# Designing a nanobody against an Okeania DUF98 protein

The target is a DUF98 domain-containing protein from unclassified Okeania.

Target sequence: MRNILAFLTKFGSIDRDIWQLQLSKGEKVIERKIFLKGKISSRNYIYAESILALERLEENFRKELLETQTPIGKVWRQQRIETFKEIVETGKKPVGELSKYFSVPPESNLLFRSYCVLTNGKSVMMITEHFPESYFLED

Starting nanobody, numbered sequentially along the chain: QVQLVESGGGLVQPRGSLRLSCAASGFTSSISWTSWYRQAPGKEREMVSTIRIKDGRTNYSDSVKGRFTISRDNAKNTVYLHMNSLKPEDTAVYYCNARTRSDTPWGQGTQVTVSS

A model of the two together, with the target as the first chain:
């Protein structure tokens, strides 16, 4: 089991286009930044950013998500909603400001992968997961 | 609402070229983005390229940058995918998809096969 540390949750209109999600500036979203820690090591293992296109969700689903603070994956499972993942990007970038949270040198790299999550053929969320490259170079 | 029809798929040799078309009909003024996706057997569907209809801004997945070009013909309500330097890894069914305010209609797909 992983410990989750929510870093930022922001409701509102997106201030930029997100081409991976075909999301236009001004659409309503929930943006989240989270860290997932390893159960055994207690160090930060994954940094994830997500953008949830709020207006694309079925209304009752959206209400439950907002009113109960239940993680969206759990709501999907509880309502037996099938999701499909679509890879949109992978790559590498400098760790930058996250170096202190991962306890790695600032010039280190993160590996990243972005997925869109689809329900009923609609892209509803993009998740970008980041992994310190140095954690995996020797193993 | 909006209907999409893909065409232009076929069998092509490695390093060859192909042009796919995505013709839109119906309430086409509602389309904000048109995108190409592909799905190879046994793999997840993946984004290939997208174009914002309002201003023609384009974006590409890393796997096709420099080889594929998305474009549109405003008068024909048609979006094209120009595929160059084709590789066996590009073998897939290619789908176009439109983003409208209310839905995301899909075409039926067109097969592209790059022979070994």
């Amino acid at each position: 089991m992983r410990n989750i540390l929510a870093f930022l949750t922001k409701f509102g209109s997106i201030d930029r286009d997100i081409w991976q999600l075909q999301l236009s500036k001004g659409e309503k979203v929930i943006e989240r930044k989270i860290f997932l820690k390893g159960k055994i090591s207690s160090r930060n293992y994954i940094y994830a950013e997500s953008i949830l296109a709020l207006e694309r969700l079925e209304e009752n689903f959206r209400k439950e998500l907002l009113e109960t603070q239940t993680p969206i994956g759990k709501v999907w499972r509880q309502q037996r909603i099938e999701t499909f993942k679509e890879i949109v990007e992978t790559g590498k970038k400098p760790v930058g400001e996250l170096s202190k949270y991962f306890s790695v040198p600032p010039e280190s790299n993160l590996l990243f992968r972005s997925y869109c999550v689809l329900t009923n053929g609609k892209s509803v969320m993009m998740i970008t997961e980041h992994f310190p490259e140095s954690y995996f170079l020797e193993d | 609402q909006v209907q999409l029809v893909e065409s232009g798929g076929g069998l092509v040799q490695p390093r060859g070229s192909l042009r796919l078309s995505c013709a839109a009909s119906g309430f086409t003024s509602s389309i904000s983005w048109t995108s190409w996706y592909r799905q190879a057997p046994g793999k997840e569907r993946e984004m290939v390229s997208t174009i914002r209809i309002k201003d023609g801004r384009t974006n590409y997945s890393d796997s096709v940058k420099g080889r594929f070009t998305i474009s549109r013909d405003n008068a024909k309500n048609t979006v094209y995918l120009h595929m160059n330097s084709l590789k066996p890894e590009d073998t897939a069914v290619y789908y176009c998809n439109a983003r409208t305010r209310s839905d995301t209609p899909w075409g039926q797909g067109t097969q592209v096969t790059v022979s070994s």

All structures and binding changes here are computed rather than measured, and reflect how a predictive model judges each variant's interface.

Design 1. What do Ser35His, Arg52Phe and Arg57Lys do to the starting nanobody, our first incumbent? Result: predicted binding is greatly reduced. The variant cannot be placed reliably on the target. In the incumbent, Arg52 of CDR2 forms a salt bridge with target Asp17, while Ser35 and Arg57 only graze the target. Phenylalanine cannot pair with an acid, which may contribute to the loss.

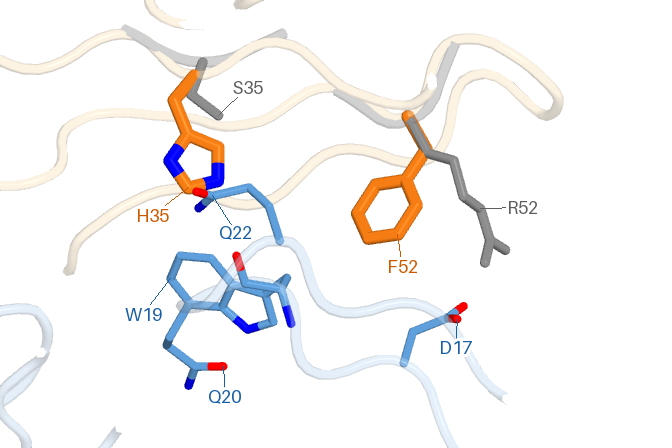
Arg52Phe and Ser35His on the incumbent's pose near target Asp17, Trp19 and Gln22, with old side chains gray, new ones orange and target residues blue. Each close-up shows one of several predicted models, with close polar atoms joined by dashes; the text follows the consensus of the predictions, so the two can differ.

Design 2. What about Trp33Tyr alone, in CDR1? Result: it is predicted to diminish binding sharply. The binder's Trp33 rests against target Asp17, Trp19 and Gln22 and hydrogen-bonds to Ser24. With tyrosine, no convincing complex emerges, suggesting that a smaller aromatic ring cannot replace the broad indole.

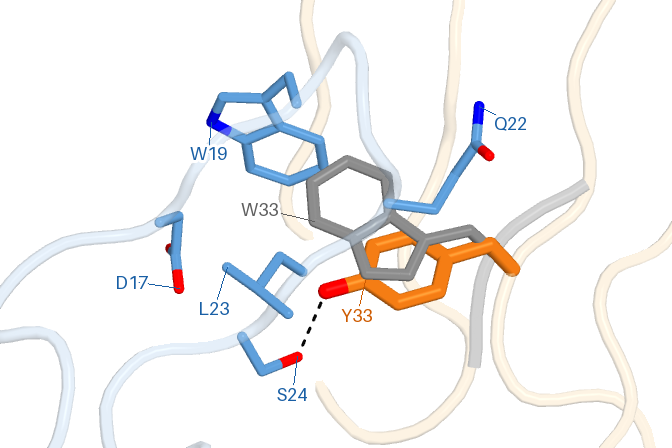
Trp33Tyr among target Asp17, Trp19, Gln22 and Ser24.

Design 3. How do Ser35Glu, Arg57Lys and Asn59Glu fare? Result: predicted binding falls steeply. The model finds no dependable arrangement. The incumbent's Asn59, in CDR2, lies against target Trp19, and its Ser35 brushes target Gln22. Burying acids beside these neutral residues could be costly, though no mutation is isolated here.

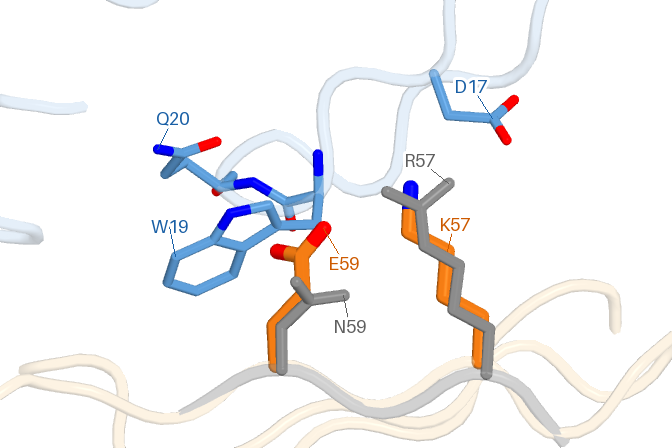
Asn59Glu and Arg57Lys overlaid on the incumbent's pose near target Asp17 and Trp19.

Design 4. What happens with Thr104Tyr in CDR3? Result: predicted binding is improved, making this the incumbent. Threonine hardly reaches target Lys122, whereas tyrosine lies against target Lys122 and Arg56 and hydrogen-bonds to the latter. Its longer reach plausibly helps. Elsewhere, the binder's Trp33 and Arg99 gain hydrogen bonds to the target's Gln22 backbone, its Arg52 takes over the bond to target Ser24 from Trp33, and its Tyr37 loses a bond to Gln22.

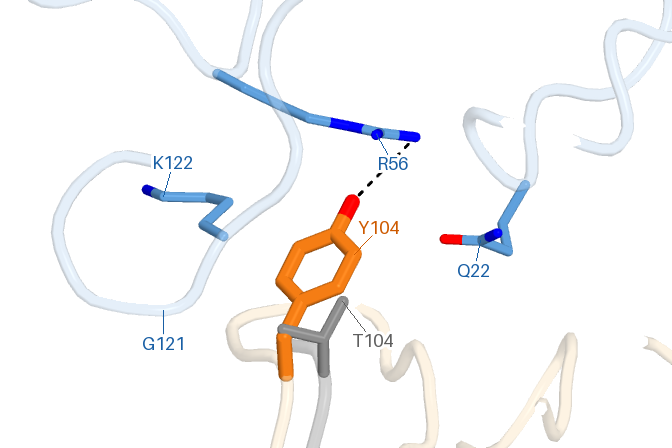
Thr104Tyr beside target Arg56 and Lys122.

Design 5. Where do Arg57Met, Asn59Pro and Arg99Glu lead? Result: predicted binding is reduced. In CDR3, Glu99 turns a repulsion with target Arg56 into a salt bridge, but gives up arginine's bridge to target Glu27 and its bond to the Gln22 backbone. In CDR2, Met57 forfeits the incumbent's salt bridge to target Asp17, while Pro59 still meets target Trp19. The losses may outweigh the new charge pair.

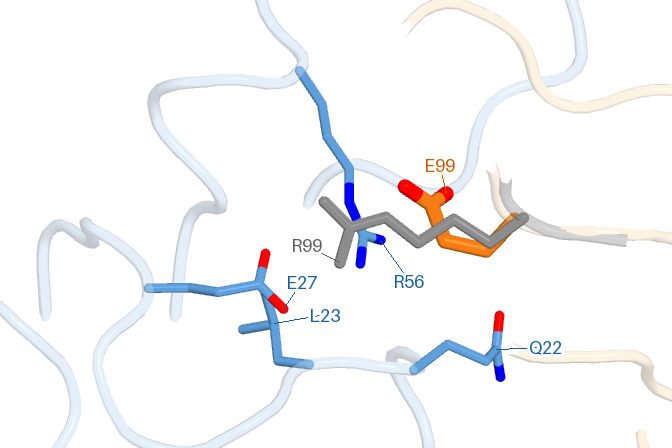
Arg99Glu with target Gln22, Glu27 and Arg56.

Design 6. What follows from Arg52Lys, Arg99Thr and Tyr104Ser? Result: the set is predicted to boost binding and is carried forward. The binder's Lys52 keeps the salt bridge to target Asp17 and also nestles against it. Its Thr99 sits on target Gln22, losing the Glu27 bridge but also the repulsion with Arg56, and its Ser104 retains only target Lys122. Hydrogen bonds return from binder Trp33 to target Ser24 and from binder Tyr37 to target Gln22. Charge relief may help, but the credit belongs to the set.

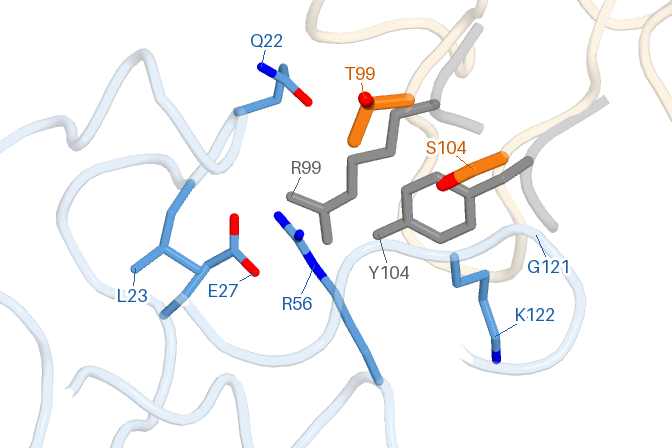
Arg99Thr and Tyr104Ser near target Gln22, Arg56 and Lys122.

Design 7. What if Trp33Pro accompanies the reversions Lys52Arg and Thr99Arg? Result: predicted binding drops heavily. No trustworthy placement remains. Both arginines appear in earlier well-defined complexes, so suspicion falls on proline, which cannot reproduce the binder tryptophan's spread across target Asp17, Trp19, Gln22 and Leu23.

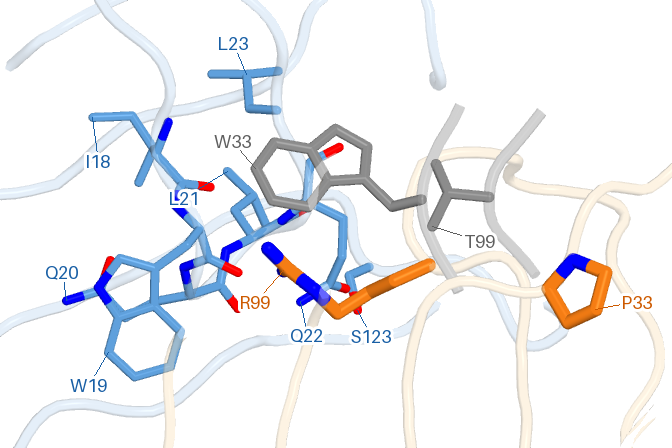
Thr99Arg and Trp33Pro laid onto the incumbent's pose near target Trp19, Gln22 and Leu23.

Design 8. How about Ser35Asn, Thr50Leu and Ser102Glu? Result: predicted binding is much reduced. The binder's Asn35 presses closer to target Gln22, its Leu50 still meets target Trp19, and its Glu102 stays peripheral. Framework Tyr37 loses contact with target Glu86. Extra bulk at binder positions 35 and 50 may shift the fit, but the contacts hardly explain so large a fall.

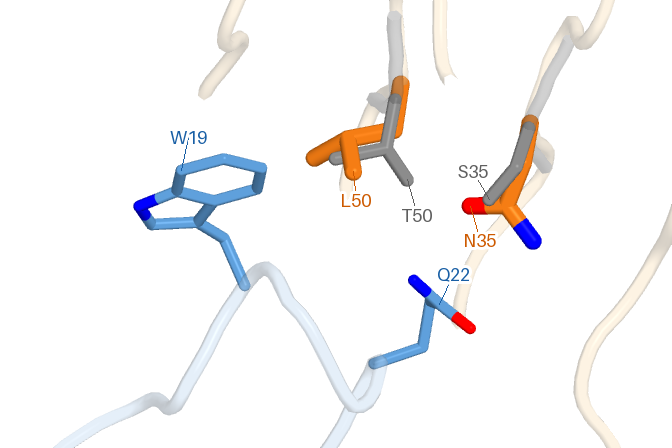
Thr50Leu and Ser35Asn beside target Trp19 and Gln22.

Design 9. What comes of Trp33Tyr, Ser35Phe and Ser102Arg? Result: they are predicted to diminish binding severely. The partners have no clear modelled arrangement. Trp33Tyr has already had this effect alone, and a phenyl ring at binder position 35 may add crowding near target Gln22.

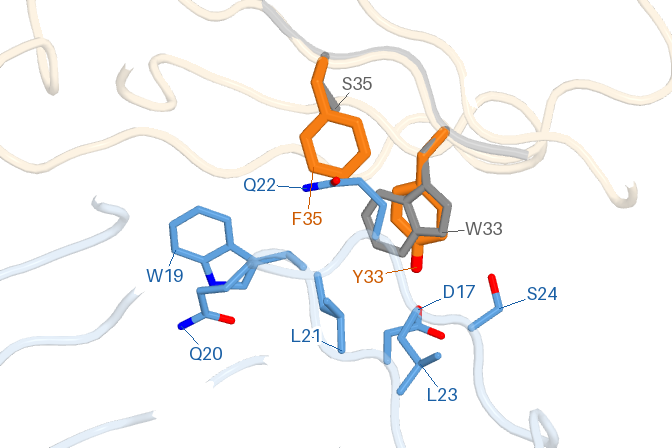
Trp33Tyr and Ser35Phe on the incumbent's pose, with target Trp19, Gln22 and Ser24.

Design 10. How does the incumbent respond to Thr50Ser, Thr99Lys and Ser102Val? Result: predicted binding is far weaker. The binder's Lys99 hydrogen-bonds to target Gln22 but returns positive charge to the vicinity of Arg56, a plausible penalty. Its Ser50 keeps contact with target Trp19, its Val102 makes no lasting contact, and its Arg101 loses a salt bridge to target Glu55.

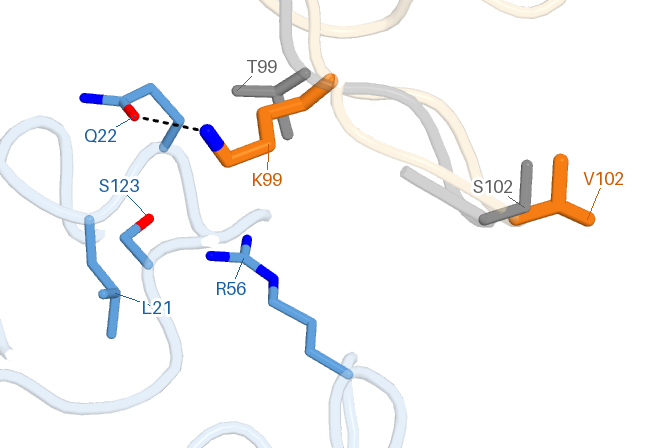
Thr99Lys and Ser102Val with target Gln22, Arg56 and Ser123.

Design 11. What is the effect of Ser35His, Thr50Trp and Lys52His? Result: a large loss of predicted binding. The model cannot settle on a complex. Mostly neutral histidine is probably a poor substitute for lysine opposite target Asp17, and the rings at binder positions 35 and 50 may crowd target Gln22 and Trp19.

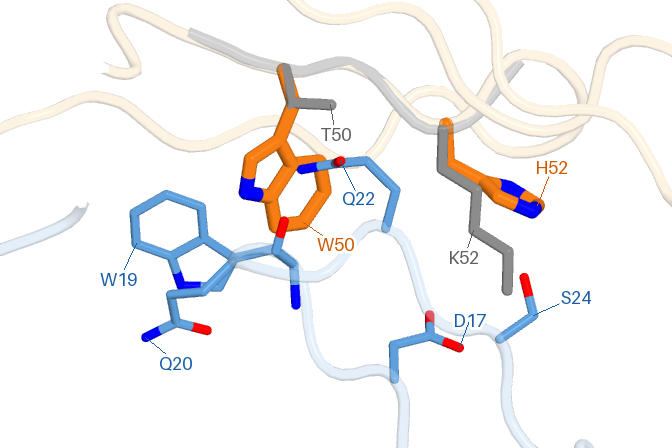
Thr50Trp and Lys52His overlaid on the incumbent's pose near target Asp17 and Trp19.

Design 12. What do Ser35Gly, Thr58Ala and Ser104Thr bring? Result: predicted binding is improved, and all three join the incumbent. Little changes locally: the binder's Gly35 skims target Gln22, its Ala58 stays off the interface, and its Thr104 still meets target Lys122. However, framework Glu44 and Glu46 now lie against target Ile87, and framework Arg45 forms a backbone-to-backbone hydrogen bond with that strand residue. The binder gives up Thr50's packing against target Trp19 and Arg101's bridge to target Glu55. A subtle reseating may explain the gain, though no single mutation can claim it.

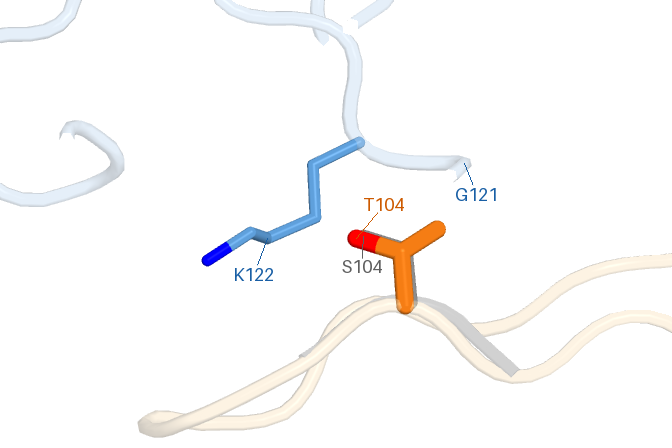
Ser104Thr beside target Gly121 and Lys122.

Design 13. What does Asn59Asp do on its own? Result: it is predicted to diminish binding greatly. The binder's Asn59 rests on target Trp19, and with aspartate no credible complex appears. The two side chains are nearly the same shape, so the likely problem is negative charge beside the indole, or loss of the amide.

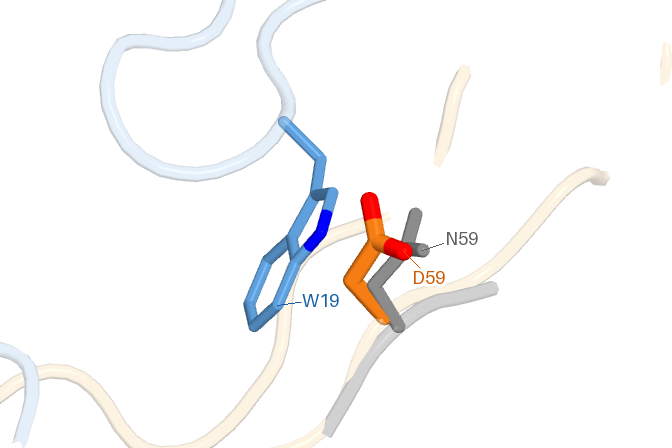
Asn59Asp on the incumbent's pose beside target Trp19.

Design 14. How do Gly35Thr, Thr99Val and Ser102Asn compare? Result: predicted binding is reduced. The binder's Val99 matches threonine's shape but loses its hydrogen bonds to target Gln22. Its Thr35 now presses on that glutamine, its Asn102 has no stable partner, and the recently gained framework contacts with target Ile87 vanish. Both the missing hydroxyl and the added bulk could matter.

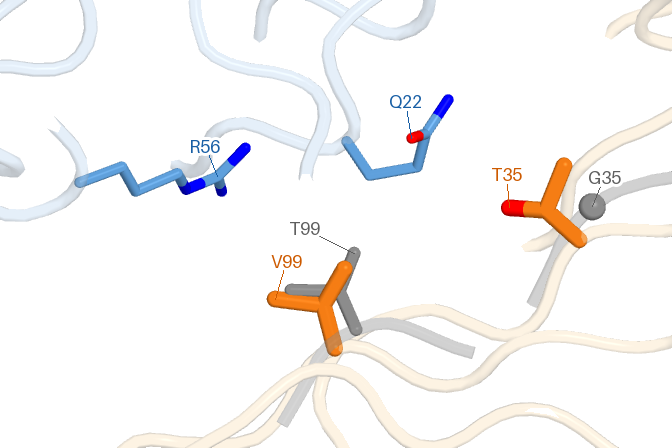
Thr99Val and Gly35Thr near target Gln22 and Arg56.

Design 15. What about Thr34His, Thr50Ser and Thr104Trp? Result: predicted binding is essentially unchanged, so the incumbent stays. The binder's His34 remains marginal, and its Ser50 preserves a hydrogen bond to the backbone of target Trp19. Its Trp104 spreads over target Gln22, Arg56, Gly121, Lys122 and Ser123 and bonds to the Gly121 backbone. The contacts do not reveal why this larger footprint brings no net gain.

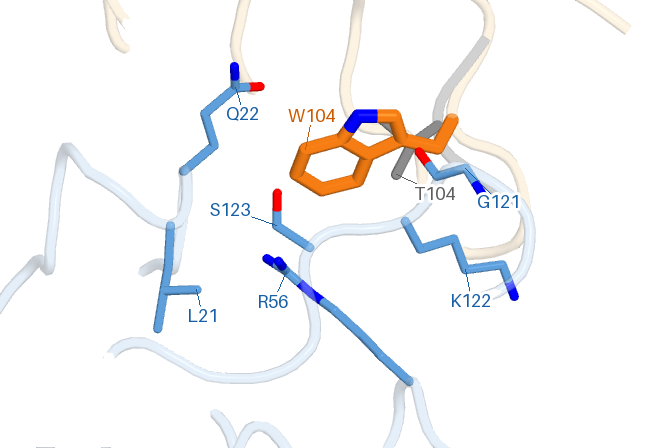
Thr104Trp among target Gln22, Arg56, Gly121 and Lys122.

Design 16. Where do Trp33Tyr, Asn97Thr and Ser102Leu take the design? Result: predicted binding is strongly reduced. The binder's placement becomes uncertain. Replacing its tryptophan may be explanation enough, although shortening Asn97 in CDR3 also puts a hydrogen bond to target Gln22 at risk.

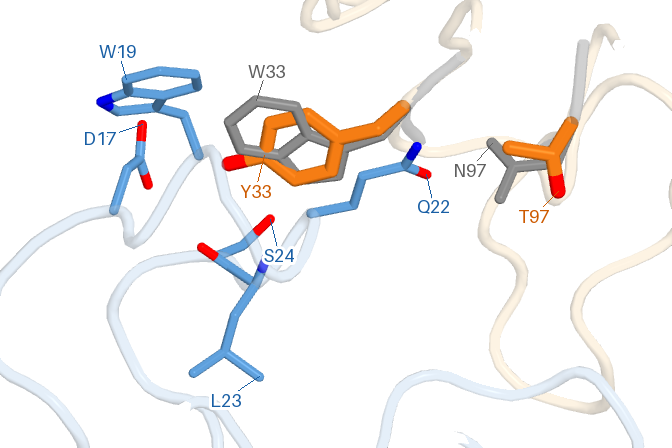
Trp33Tyr and Asn97Thr laid onto the incumbent's pose near target Trp19, Gln22 and Ser24.

Design 17. What happens with Trp33Gln, Thr34Gln and Lys52Ser? Result: predicted binding declines sharply. No reliable complex is found. Glutamine lacks the flat surface of the binder's Trp33, and serine cannot form a salt bridge to target Asp17, so neighboring anchors are probably lost together.

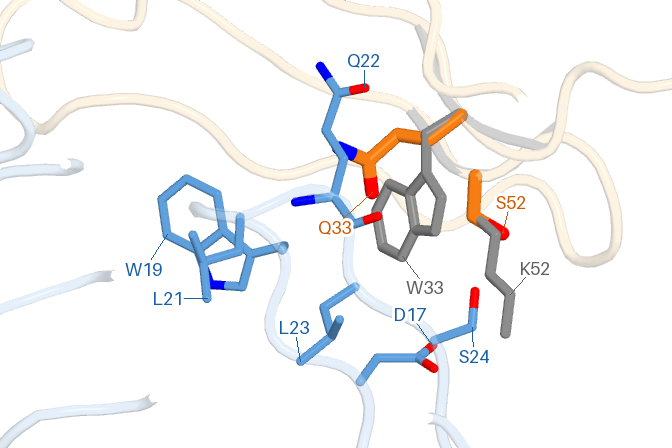
Trp33Gln and Lys52Ser on the incumbent's pose, with target Asp17, Trp19 and Gln22.

The best overall is design 12, with predicted binding far better than the start and a confidently modelled interface. It carries Ser35Gly, Arg52Lys, Thr58Ala and Arg99Thr, with position 104 back at threonine.

Final sequence: QVQLVESGGGLVQPRGSLRLSCAASGFTSSISWTGWYRQAPGKEREMVSTIKIKDGRANYSDSVKGRFTISRDNAKNTVYLHMNSLKPEDTAVYYCNATTRSDTPWGQGTQVTVSS

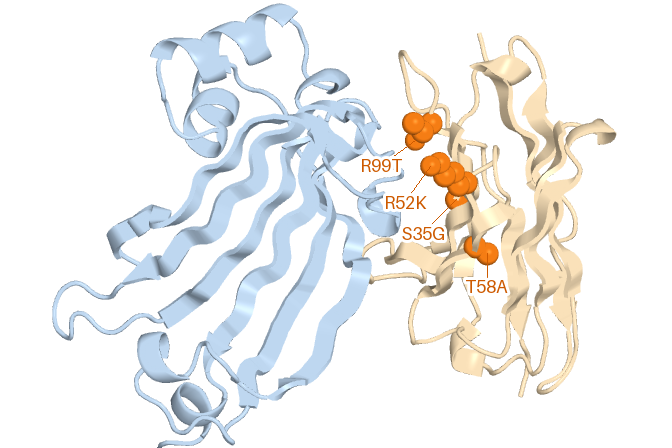
The final complex, with the target pale blue, the binder pale orange and side chains that differ from the start as orange spheres.

So what does this target want? The predictions favor a binder built around the target's stretch from Asp17 to Ser24. Tryptophan at binder position 33 covers that stretch, and every design replacing it fares far worse. Positive side chains at 52 and 57 pair with target Asp17, while neutral Asn59 and a small hydroxyl-bearing residue at 50 suit target Trp19. The binder's Tyr37, Asn97 and Thr99 supply hydrogen bonds to target Gln22.

The favored design also rests framework residues 44 to 47 against the target strand around Ile87, a fit that appears to go with a tiny residue at binder position 35. Position 104, beside target Lys122, accepts both small and aromatic side chains. The predictions argue most directly against replacing Trp33 or putting an acid at 59. On the less certain evidence of combined mutations, they also discourage bulk at 35 or 50, loss of charge at 52, and positive charge at 99 near target Arg56.